# A minibinder against propionate 3-nitronate monooxygenase

The starting design is a 63-residue minibinder that sits on a bacterial propionate 3-nitronate monooxygenase by pairing backbone with backbone. All structures and binding outcomes here are computed, not measured.

Target sequence: MWLAQHGADAIIAQGLEAGGHRGHFLKPDLSGQLTTLDLVQAITKVVSTPVIAAGGIVDAQTVKQAMNAGASAVQVGTAYLLCDEATTSVVHRQALQAPDVQHTQITNVFSGRAARGIVNRAISELGPWNDTAPVFPHASDAMTALRKVNEANGLGDFSPLWCGQNAKGCLCVSAQSKTLELAQGLL

Starting design: MKPAEIPVDEDGKVQLFNVGSEDEPPVIIFDPSKGLKFEVLEKSDSEYILKDSDGNKYTLKIV

Modelled complex:
């Protein structure tokens, strides 16, 4: 594998479920969008490099599933977003607690790069994928202005509300408490 | 890393690199009994470069 040949110390296996920006690496092309568990298993079959599971890890049970699939560690993003210490914006916190939080899509409308977030007006009206992104050298300026105005009015309509497919592990607790809960899956 | 080797009742030394930002940082759970703290030197679409408290650098590739 190219990564093992280039001296990576670990591989982050980012599954389809993961919130936020998608990673890319040079060929071979991993264009199949595998779930986290399937991706971990596929990578561990072909390399001995430690694998870090990312995507869909939200509680102790999902940590345990990732470790049982062959991961050496986990990467958790979405489940921390409501923690006391998180810098998550007010509109983002509201969206994470809304009934439709599980309605997420992969979109390029905010940065031009593929990222998974909660569907809002930006995604539904401009995306989820917008082929004109390379034609908009100032598209991010316009998006930033729309975001600023709407957030000033308490609306996340044009905000990058990054979130994985499973937000059930998002709790309003300390990051330490969340970490200790997740760590139970390592036992 | 073995699950039984993580001292879950200690200081909670799992590194939190950046939570809740627009580019949502991952949290990487490491064995806190080793006492390593990591600084993120570089973050890109495809990799992180980390430095521990001893100055050792690590490359994590995203797939």
């Amino acid at each position: 594998m190219w990564l093992a040949q280039h001296g990576a110390d670990a591989i982050i296996a980012q599954g389809l479920e993961a919130g936020g920006h998608r990673g890319h690496f040079l060929k071979p092309d991993l264009s199949g969008q595998l779930t986290t568990l399937d991706l971990v298993q596929a990578i561990t079959k072909v390399v001995s490099t430690p694998v870090i599971a990312a995507g869909g890890i939200v509680d102790a049970q999902t940590v345990k599933q990732a470790m049982n699939a062959g991961a050496s560690a986990v990467q958790v993003g979405t489940a921390y977003l409501l923690c006391d210490e998180a810098t998550t914006s007010v509109v983002h916190r509201q969206a994470l607690q809304a009934p439709d939080v599980q309605h997420t899509q992969i979109t390029n409308v905010f940065s031009g790069r593929a990222a998974r977030g909660i569907v809002n007006r930006a995604i539904s009206e401009l995306g989820p994928w917008n082929d004109t992104a390379p034609v908009f050298p100032h598209a991010s300026d316009a998006m930033t202005a729309l975001r600023k105005v709407n957030e000033a009015n308490g609306l996340g309509d044009f905000s990058p509300l990054w979130c994985g497919q499973n937000a059930k592990g998002c709790l309003c607790v300390s990051a330490q408490s969340k970490t200790l809960e997740l760590a139970q899956g390592l036992l | 890393m073995k699950p039984a080797e993580i001292p879950v009742d200690e200081d909670g030394k799992v590194q939190l690199f950046n939570v809740g930002s627009e580019d949502e940082p991952p949290v990487i759970i490491f064995d806190p009994s080793k006492g390593l703290k990591f600084e993120v030197l570089e973050k890109s679409d495809s990799e992180y470069i980390l430095k521990d408290s001893d100055g050792n650098k690590y490359t994590l590739k995203i797939v």

Binder strand 5 hydrogen-bonds along target D9 to Q14, with its L60 against target I12 and I52. In and just before strand 2, binder I29 and V27 pair with target V74 and V76. Strand 1 rests on target Y80 and T179, and binder D45 forms a salt bridge with target R113. Each step changes the binder and is compared with the current lead, initially this design.

## The N-terminus, strand 1 and the following loop

Step 1 is M1T, and binding-wise the variant is predicted to be unchanged. Binder M1 only grazes target S72, and threonine holds no lasting contact. The pose shifts, bringing binder L16 to target E85 and binder L60 to target A10, without evident benefit. The swap is dropped.

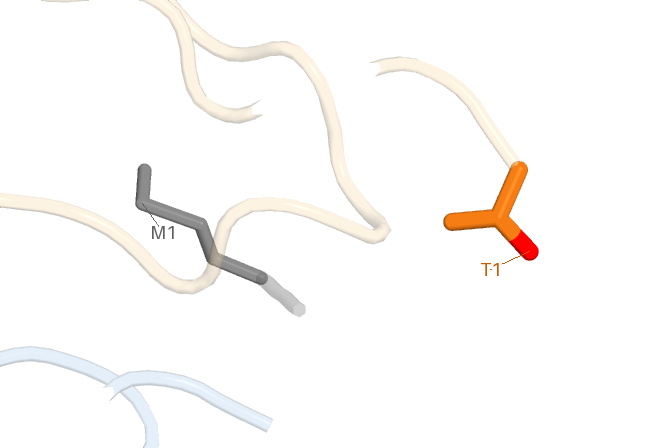
M1T, with the old binder overlaid on the new pose, shows the old side chain in gray and the new in orange, with no target residue (blue in close-ups) near enough to draw. Each close-up shows one of several predicted models, with close polar atoms joined by dashes; the text goes by what most predictions agree on, which may be fewer bonds.

Step 2 pairs V19Y with E22I, which together are inconsequential for predicted binding. Tyrosine loses the valine's faint contact with target L81 and T88, while isoleucine brushes target T87, where glutamate had no stable partner. The pose moves and binder K61 leaves target L3. Neither swap is kept.

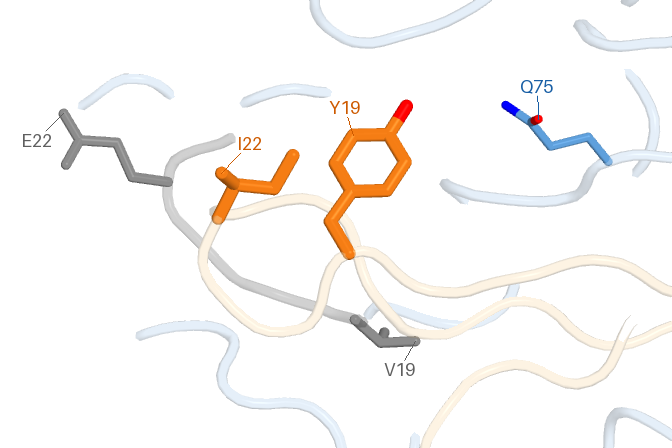
V19Y and E22I appear with target Q75, the old binder overlaid on the new pose.

In step 3, V19I, modelled recognition of the target about equals that of the current lead. The light touch on target L81 and T88 again disappears, suggesting that this binder loop position contributes little. Valine stays.

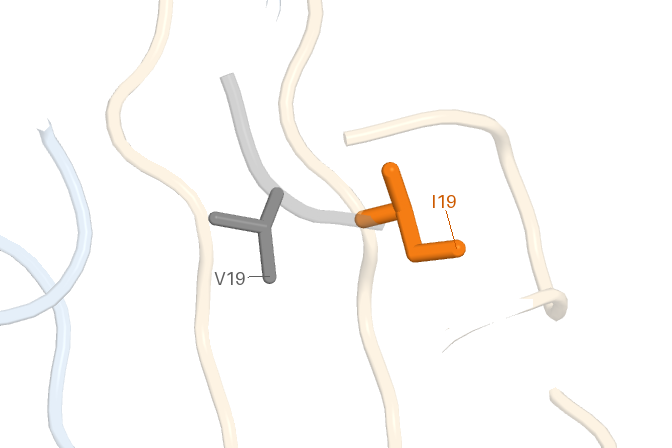
V19I is shown as an overlay, with no target residue close enough to draw.

Step 4, L16Y, makes for an essentially unchanged binder in the prediction. Leucine in strand 1 lies against target Y80, whereas tyrosine finds no steady partner in a shifted pose. That leucine contact seems dispensable, and the starting design remains the current lead.

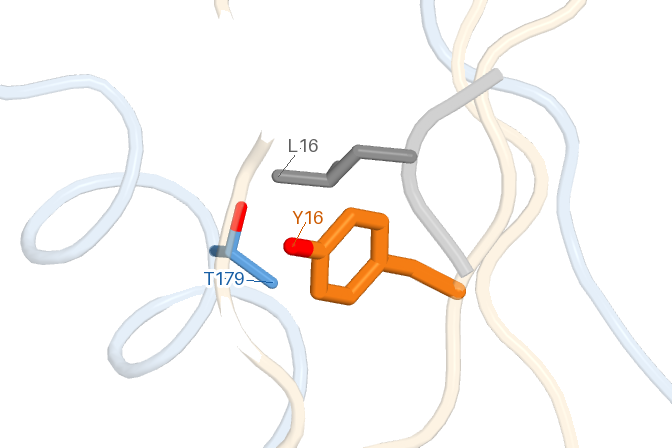
L16Y is shown as an overlay beside target T179.

## The pairing strands and the N-terminal loop

Step 5 is D31M, and predicted binding is improved. Aspartate in strand 2 has no stable contact, while methionine rests on target A73. The pose shifts: the backbone bond to target V76 passes from binder V27 to I28, and binder V14 meets target L186. Replacing a charge with a nonpolar chain may let the strand settle differently along this hydrophobic surface. This variant becomes the current lead.

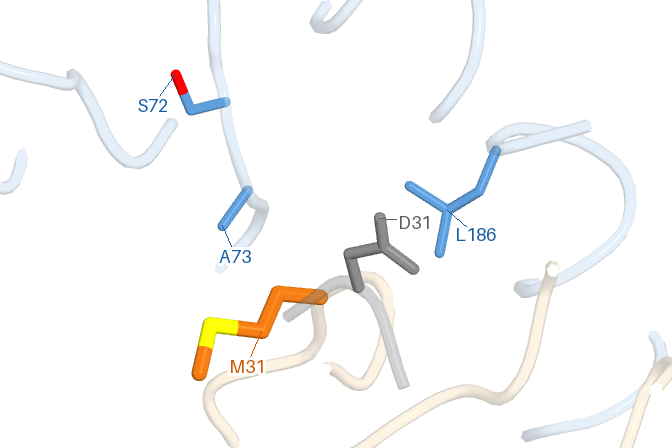
D31M is shown as an overlay with target S72, A73 and L186.

Step 6, T59L, has little consequence for computed binding. Leucine adds a contact with target A8 and retains the threonine's backbone bonds to target D9 and A10. The main chain probably does the work at this strand 5 position. Threonine is retained.

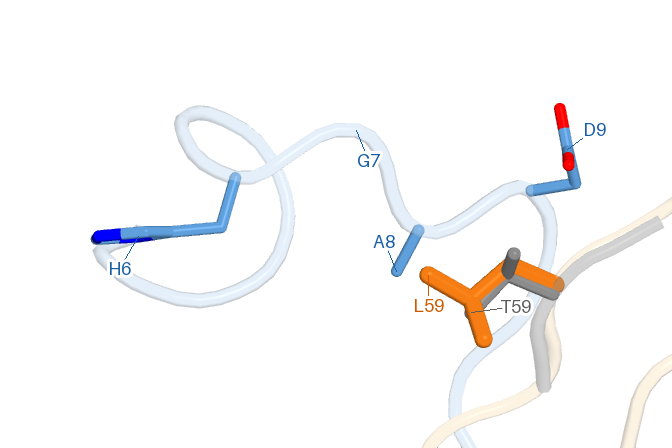
T59L is shown with target H6, G7, A8 and D9.

With F30W in step 7, predicted recognition is level with the current lead. Binder F30 bonds to the backbone of target V74 and touches that residue and the helical T179 and L182. Tryptophan keeps these and also reaches target Y80, A183 and L186. The wider footprint brings no evident gain, and the swap is set aside.

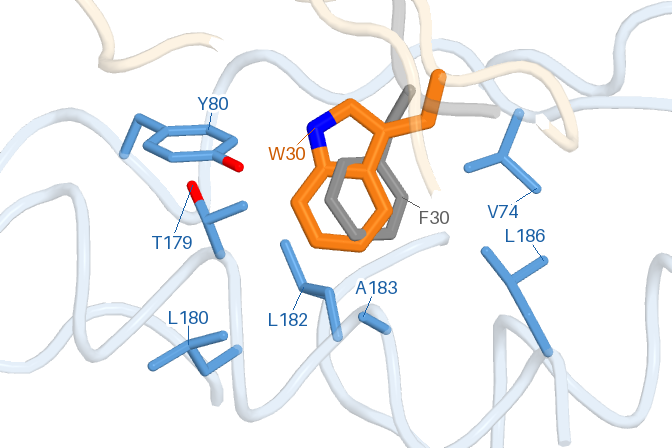
F30W is shown among target V74, Y80, T179, L182, A183 and L186.

Step 8, L60S, makes for a worse predicted binder. Leucine in strand 5 covers target A10, I12 and I52, while serine no longer reaches I52. A small polar group likely leaves this hydrophobic patch poorly covered. Leucine stays.

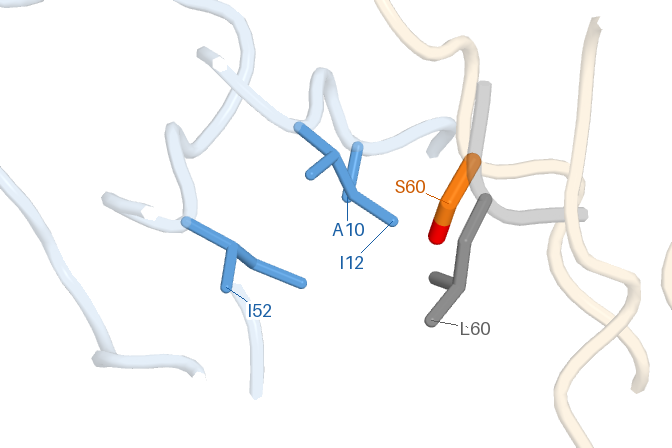
L60S is shown with target A10, I12 and I52.

Step 9 is V8M, and modelled binding is unchanged. Neither side chain holds a target contact from this loop. Elsewhere, binder V14 gains target L187 and binder P26 gains target Y80, but the current lead stands.

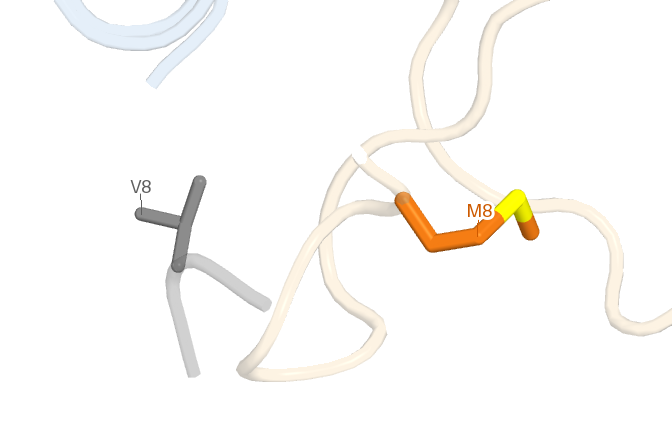
V8M is shown as an overlay, with no target residue near enough to draw.

For predicted binding, K61F in step 10 is inconsequential. The lysine's contact with target A8 gives way to contacts with target L3 and H24, while backbone bonds to target A10 and I12 persist. As at binder position 59, pairing seems to matter more than the side chain. The swap is dropped.

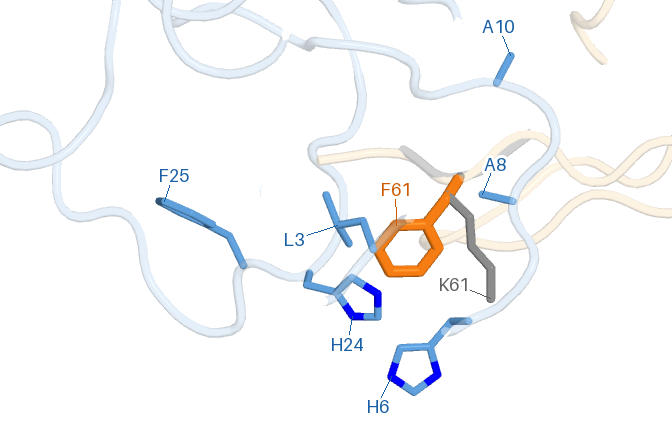
K61F is shown with target L3, H6, A8, A10, H24 and F25.

In step 11, F30I, predicted recognition is greatly improved over the current lead. Isoleucine keeps the backbone bond to target V74 and the contact with L182, and trades packing against target V74 and T179 for Y80 and L186. Binder P7 gains target Q176, and binder K13 and V14 gain target L187, although binder I29 and M31 lose target I52 and A73, respectively. Tryptophan also reaches Y80 and L186, so the advantage may lie in how a compact, branched chain fits between strand and helix. F30I joins D31M in the current lead.

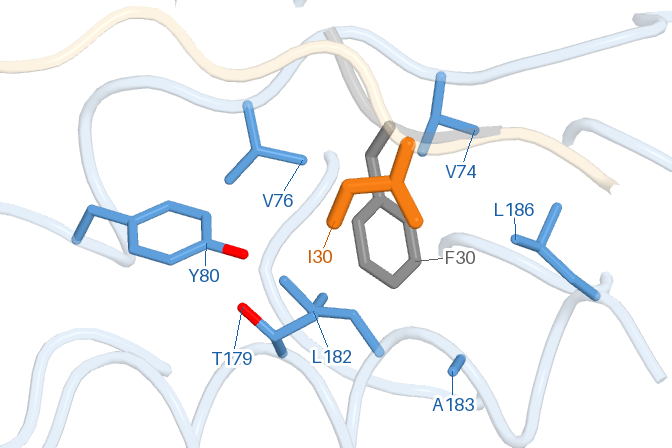
F30I is shown among target V74, V76, Y80, T179, L182, A183 and L186.

## The loop facing target H24 and R113

Step 12, S46D, makes for a binder predicted to be much the same. Serine hydrogen-bonds to target H24 and lies against it, whereas aspartate merely skims target G23. That bond appears to be worth little, perhaps because water can replace it. Serine stays.

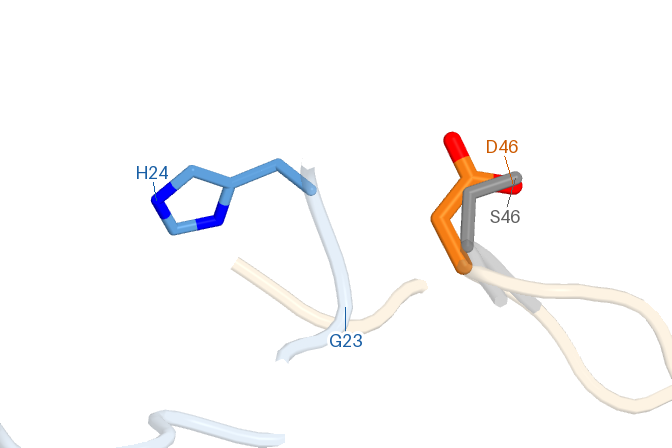
S46D is shown with target G23 and H24.

Step 13 is D45Q, and binding-wise the variant is computed to be unchanged. Glutamine gives up the salt bridge to target R113 but still touches it, and adds target G23. The charge pair therefore seems nonessential, though the current lead keeps aspartate.

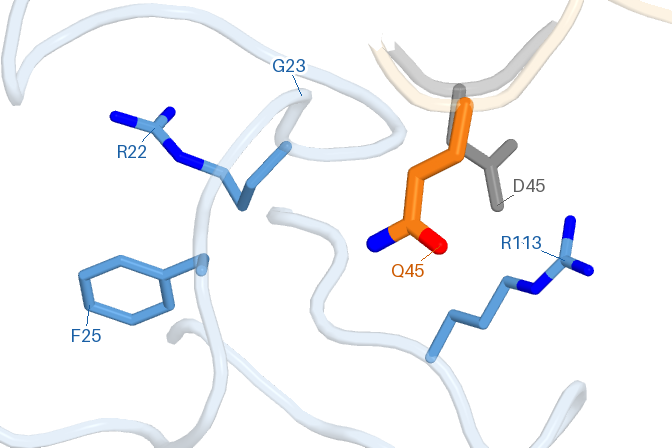
D45Q is shown with target R22, G23, F25 and R113.

## Side chains on strands 1, 2 and 5

Step 14 combines I28G and V63H, and the pair is harmful to predicted binding. Both positions keep their backbone bonds. Glycine, however, loses the isoleucine's contact with target Y80, and histidine exchanges the valine's contacts with target L3 and I11 for I43. Binder I30 also leaves target L186. Lost nonpolar cover or a more flexible strand 2 could be responsible, but the swaps are not tested apart. Both are dropped.

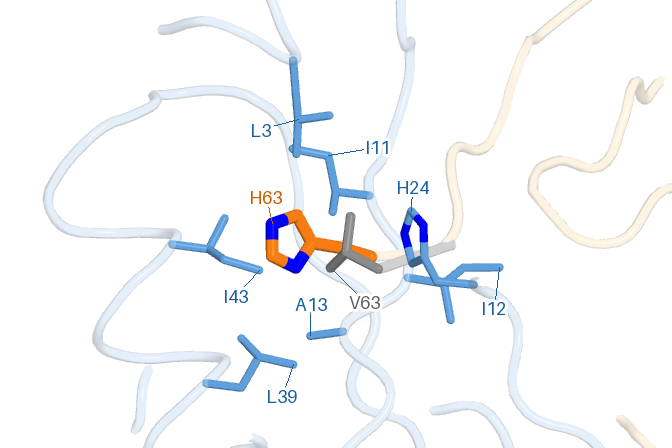
V63H is shown with target L3, I11, I12, A13, H24, L39 and I43.

In step 15, L16A with M31L, modelled recognition is far better than in the current lead. Alanine only grazes target T179, where leucine rested more fully. Binder L31, like the methionine it replaces, just brushes target A73 and L186. Binder I30 regains packing against target V74. These small changes do not explain so large a gain, and neither swap can be credited alone. Both are kept.

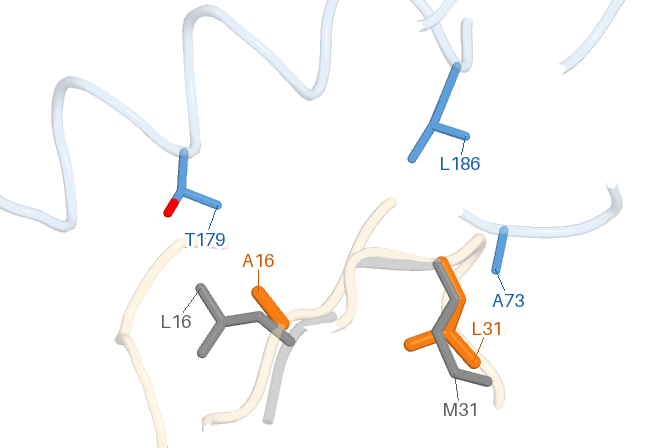
L16A and M31L are shown with target A73, T179 and L186.

## The whole interface

The best design of the series carries L16A, F30I and D31L relative to the start. It is predicted to bind far better, with a confidently modelled interface.

Final design: MKPAEIPVDEDGKVQAFNVGSEDEPPVIIILPSKGLKFEVLEKSDSEYILKDSDGNKYTLKIV

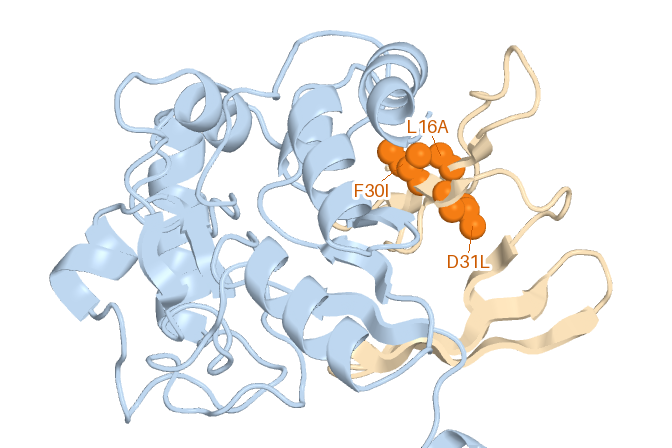
The final complex shows the target in pale blue and the binder in pale orange, with side chains that differ from the start as orange spheres.

The predictions favor a binder that pairs with two stretches of target backbone: binder T59, K61 and V63 along target D9 to Q14, and binder I28 and I30 with target V76 and V74. They favor aliphatic side chains along these strands, notably leucine at binder position 60 over target I12 and I52, and isoleucine rather than an aromatic at position 30, against target V74, L182 and L186. Binder position 31 fares better with a nonpolar residue than with aspartate, with leucine supported only alongside alanine at 16.

The models argue against serine at binder position 60, and against glycine at 28 combined with histidine at 63. The loop swaps tried, and extra hydrophobic bulk at 59 or 61, offer no predicted advantage. This target appears to reward well-fitted nonpolar side chains on paired strands more than a longer list of contacts.